# Reading a minibinder's interface with YbeY

The starting design is a helical minibinder of 81 residues, set against endoribonuclease YbeY from Myxococcales.

Target: MTPRIDLAVERTGVLTPARVRALARRVRKAARAMGCIPEEIDGIELRIVDDPRMQELKAAHLGVAEATDVLAFPAGDALPGEEAPGLGEVVLNRDAVARQAVRPGPDGWLDEATSLAIHGVAHLMGHDHHPRQAARRMLACERRGSRAVGLPCVRPYGGQ

Starting design: MTEEERKKVIRFREALLKELEKDPEYKAFYEKVKAIAKKENFSFKAYTMLHRLVKALKEQGKINPTDEEFRLGLRVWARLQ

The binder's helices 2 and 3 lie along the target's P74–P85 loop, and helix 3 also reaches target H61 and L62. All structures and binding effects here come from computation, not experiment.

## Round 1

Problem: Binder F42 and F44 rest on target L62, F42 also on H61, and binder R52 bonds to the target loop. With F42E, F44T and R52M, is the predicted hold as good as before?

Solution: No, it is far weaker, with no reliable placement. Aromatic packing and polar bonds are removed together, so blame cannot be assigned.

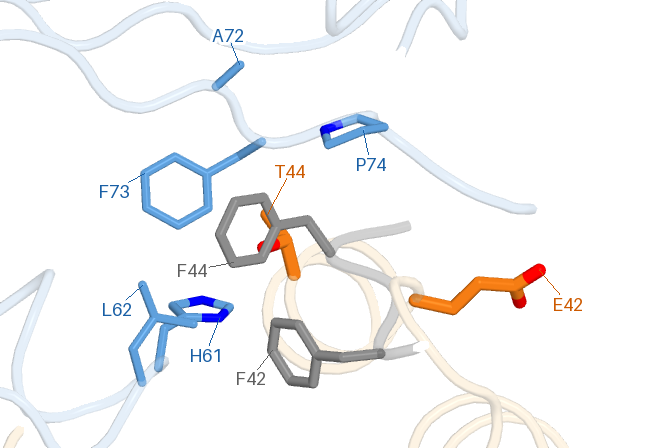
F44T and F42E near target H61, L62 and F73, with old side chains gray, new ones orange and target residues blue. Each close-up shows one of several predicted models, with close polar atoms joined by dashes; the discussion ignores those that don't recur across predictions.

## Round 2

Problem: Binder R75, in helix 4, grazes target A59, A60 and G63. Is the R75I variant predicted to bind better?

Solution: Yes, and it becomes the working design. I75 settles against target A60, and binder F44 gains contact with target L71. A compact hydrophobic group probably suits the alanine surface better than a long, charged one.

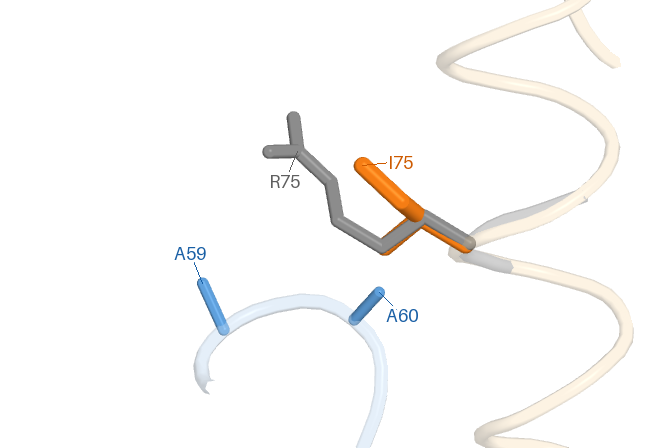
R75I beside target A59 and A60, with the old binder laid onto the new pose.

## Round 3

Problem: Binder F29 covers target D77–P80, while binder L53 and I75 touch target L79 and A60, respectively. After F29M, L53Y and I75M, is binding more or less avid?

Solution: Much less avid, by prediction. No dependable pose emerges to show which change is responsible.

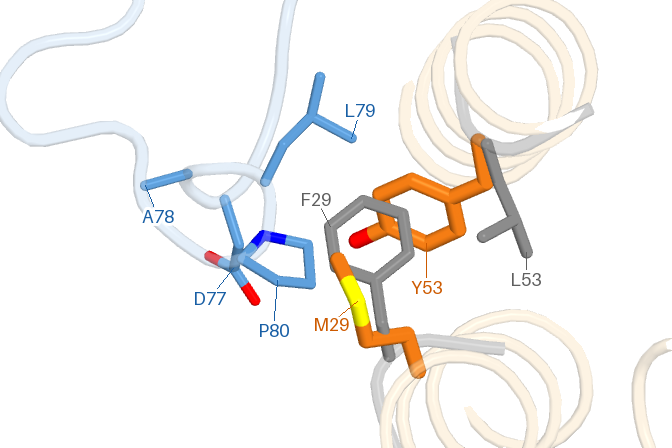
F29M and L53Y by target D77–P80.

## Round 4

Problem: Binder R52 hydrogen-bonds to the backbone of target A75 and D77, forms a salt bridge with E82 and touches P85. If we swap in R52A, does the hold differ?

Solution: Yes, the modelled hold drops sharply and the placement becomes uncertain. Alanine's methyl group can supply none of those polar bonds, a likely cause.

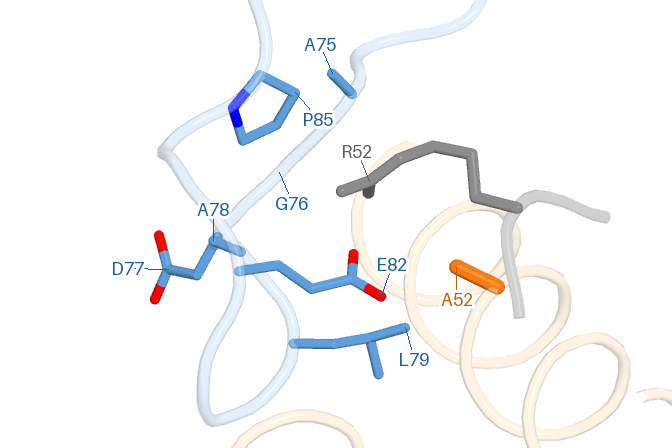
R52A near target A75, D77 and E82.

## Round 5

Problem: Tell me if R52H, replacing that same loop-binding arginine, compromises binding.

Solution: Yes, predicted binding suffers badly, again without a trustworthy pose. Histidine can donate hydrogen bonds, but it is shorter and mostly neutral, so it probably cannot span the same partners.

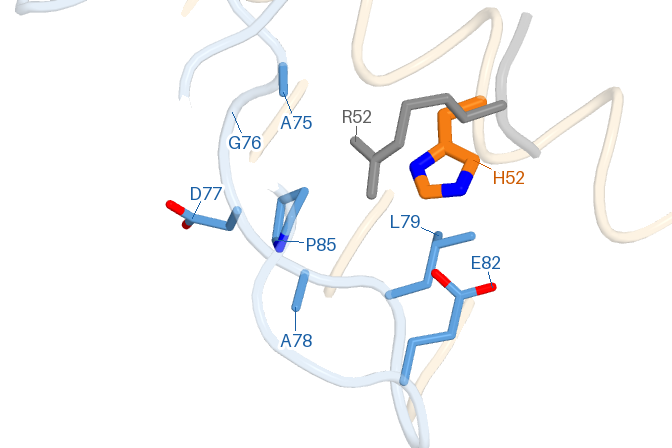
R52H near target A75, D77 and E82.

## Round 6

Problem: Binder F29 lies across target D77–P80. Does the F29Y variant outperform the working design?

Solution: No, they are predicted to perform alike, so F29 stays. Tyrosine keeps the packing and adds a hydrogen bond to target D77's backbone, while binder R52 loses its salt bridge to target E82. Gain and loss may cancel.

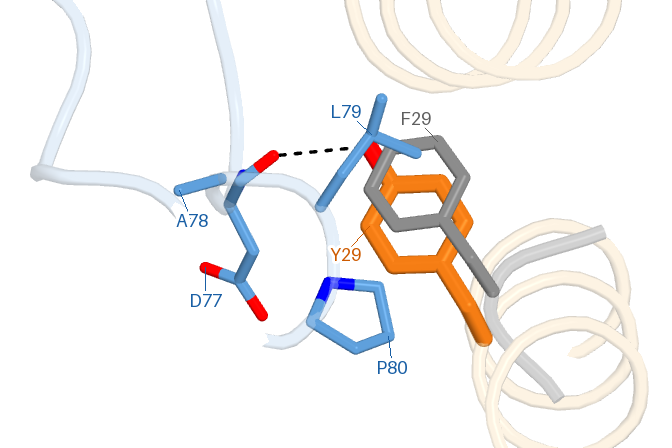
F29Y against target D77–P80.

## Round 7

Problem: Binder F42 leans on target H61. Does the F42T variant hold on as well as before?

Solution: Yes, about as well in the model, and the change is not kept. T42 makes no lasting target contact, suggesting that the ring contributes little.

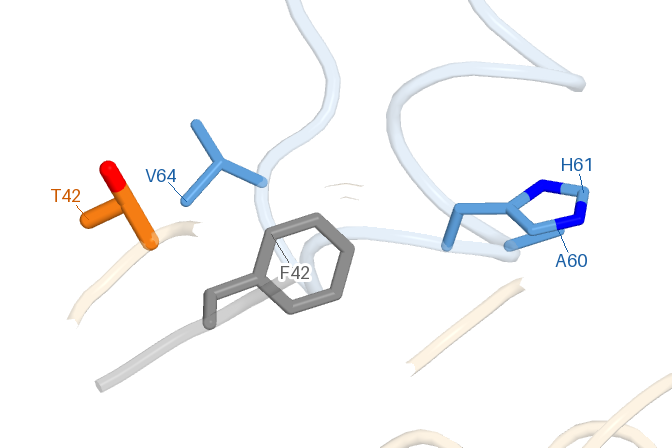
F42T near target A60, H61 and V64.

## Round 8

Problem: Binder F42 touches target H61, binder F44 meets target H61, L71 and F73, and binder M49 lies on target G76 and D77. Is the variant with F42L, F44V and M49K the better binder?

Solution: No, it is predicted to be far worse and has no convincing pose. Since position 42 tolerates threonine, suspicion falls on shrinking F44 or putting a charge at 49.

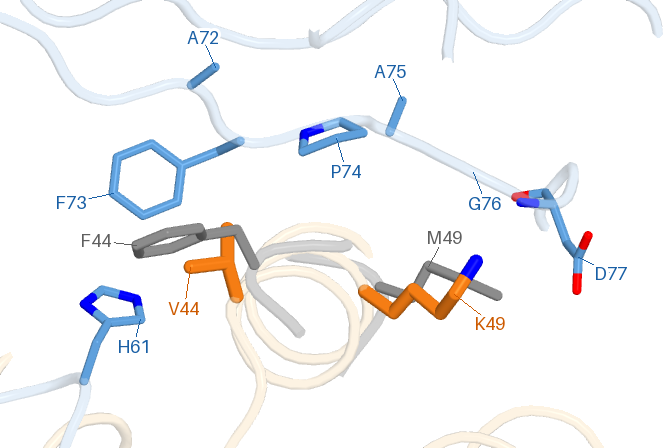
F44V and M49K near target H61, F73, G76 and D77.

## Round 9

Problem: Binder F42 and Y47 contact target H61, and binder R52 grips the target loop. Do F42H, Y47W and R52N make binding more or less avid?

Solution: Far less avid, the prediction suggests, and the pose is unresolved. Losing the arginine could be enough, leaving the other changes hard to judge.

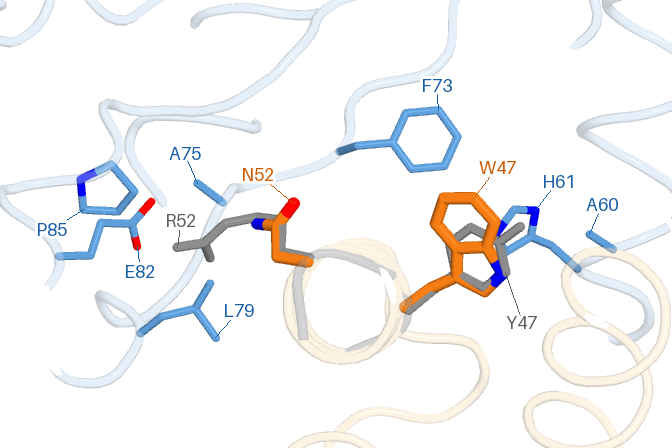
R52N and Y47W near target H61, F73, A75 and E82, with the variant laid onto the earlier design's pose.

## Round 10

Problem: Binder E25 touches target P80, binder K45 lies on target P74 and G76, and binder R79 brushes target A59. Do E25R, K45R and R79Y alter the hold?

Solution: Yes, much of the predicted hold is lost, along with any clear placement. The old contacts do not explain why.

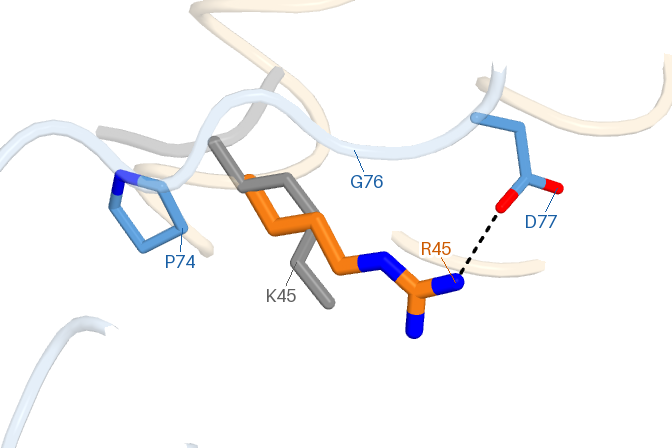
K45R beside target P74, G76 and D77.

## Round 11

Problem: Binder T48 sits against target P74 and A75, while binder A78 has no stable contact. Tell me if T48G with A78M compromises binding.

Solution: It doesn't; predicted binding strengthens, and both changes are carried forward. G48 only skims target F73 and P74, while M78 reaches target A60 and H61. Binder R52, K55 and R71 gain contacts with target A75, E45 and R53, respectively. Glycine may allow a closer fit while methionine fills a gap, but neither is tested alone.

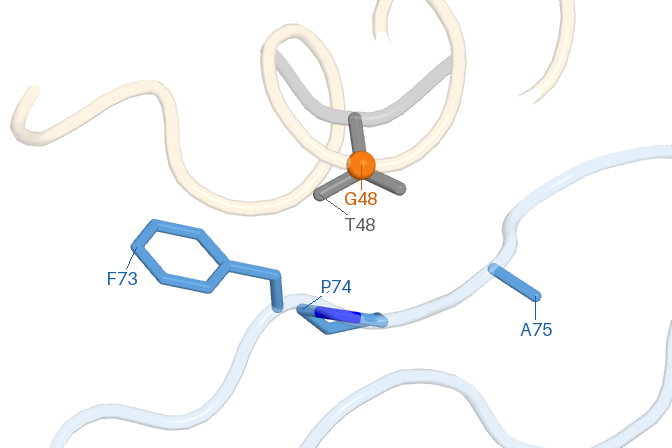
T48G next to target F73, P74 and A75.

## Round 12

Problem: Binder E25 meets target P80, binder R52 holds the target loop, and binder M78 rests on target A60 and H61. Does the variant with E25F, R52Y and M78Y outperform the working design?

Solution: No, it is predicted to fall far short, with no secure pose. Losing R52 is again a plausible cause, though all the new rings could crowd the interface.

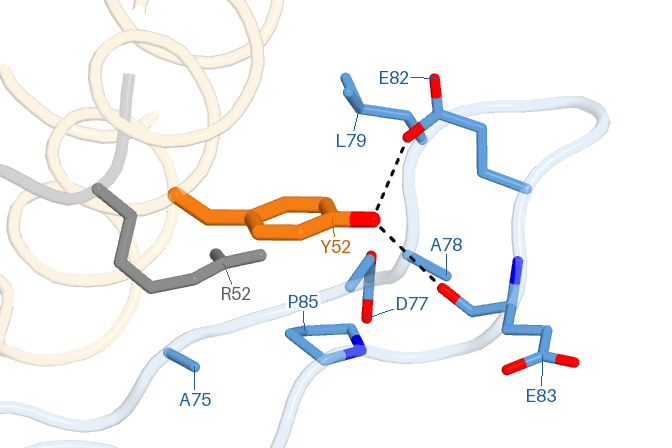
R52Y near target A75, D77, L79 and E82.

## Round 13

Problem: Binder E25 touches target P80, binder K55 pairs with target E45 near the like-charged R4, and binder I75 contacts target E56, L57 and A60. With E25I, K55L and I75M, is the hold maintained?

Solution: No, the computed hold is far weaker. I25 still touches target P80, but L55 loses the salt bridge and M75 loses target L57. Either loss may matter.

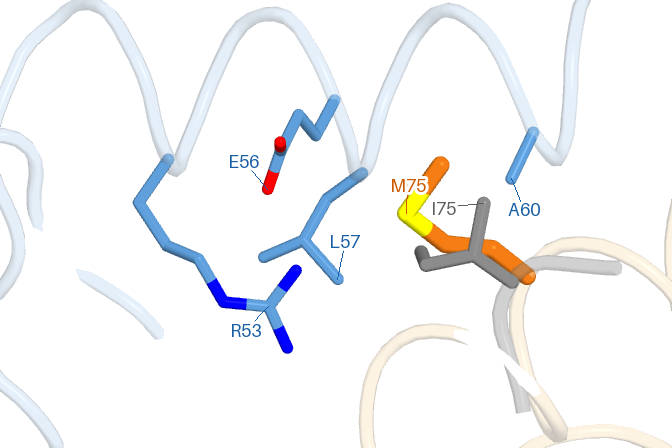
I75M beside target E56, L57 and A60.

## Round 14

Problem: Binder F42 now touches target L62, binder K45 meets target G76, and binder K55 pairs with target E45. Is the variant with F42G, K45T and K55R predicted to bind better?

Solution: Yes, and it becomes the working design. G42 makes no steady contact, and T45 lightly brushes target P74 and G76. R55 keeps the salt bridge and lies against target R4 despite their like charges. Arginine's flat end may help, but the changes are not separated.

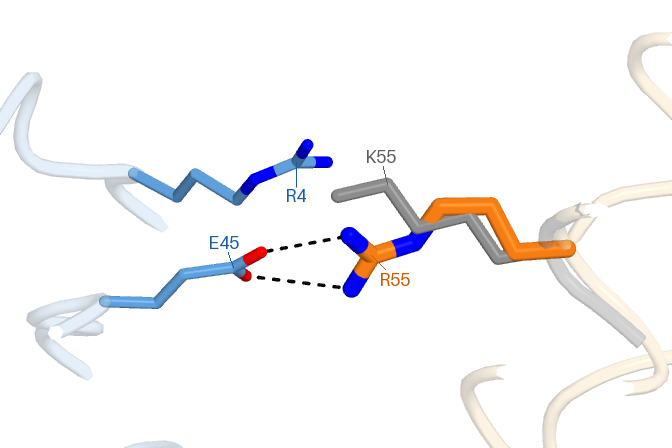
K55R with target R4 and E45.

## Round 15

Problem: Binder R52 bonds to target A75, D77 and E82 and rests against L79. After R52S, is binding more or less avid?

Solution: Much less avid, as modelled. S52 only grazes target L79; binder F29 also loses target A78, and binder I75 loses target L57. Serine seems too short to anchor the loop, loosening the wider fit.

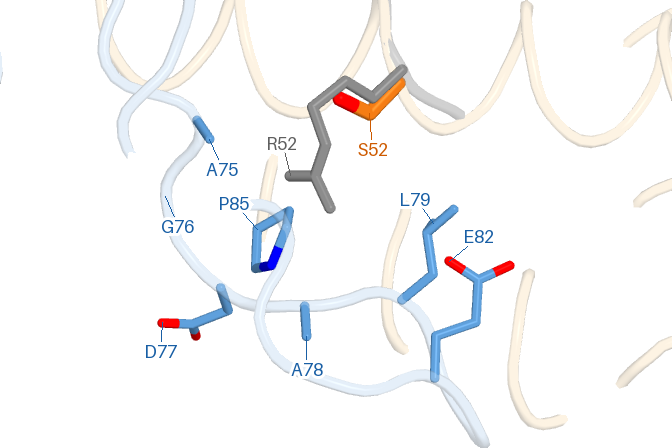
R52S near target A75, D77, L79 and E82.

## What this target wants

The best design, from round 14, carries F42G, K45T, T48G, K55R, R75I and A78M. It is predicted to bind far better than the start, with a confidently modelled interface.

Final design: MTEEERKKVIRFREALLKELEKDPEYKAFYEKVKAIAKKENGSFTAYGMLHRLVRALKEQGKINPTDEEFRLGLIVWMRLQ

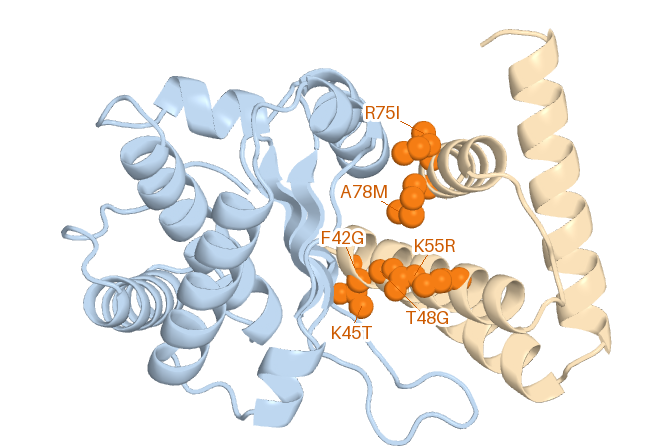
The final complex, with the target pale blue, the binder pale orange and side chains that differ from the start as orange spheres.

The predictions favor arginine at binder position 52, reaching the target loop's backbone and E82; every variant lacking it fares far worse. Around it, binder F29 (or tyrosine), M49 and L53 cover target G76–P80.

They also favor hydrophobic side chains at binder 75 and 78, isoleucine and methionine, against the target helix around A60. The best design keeps aromatic F44 and Y47 by target H61 and F73, and positive R55 facing target E45, though none is tested alone. Binder position 42 needs no ring, and small residues fit at 45 and 48.

Avoid replacing R52, and be wary of methionine at 75, a smaller side chain at 44 or lost charge at 55, each seen only in combinations predicted to bind far worse.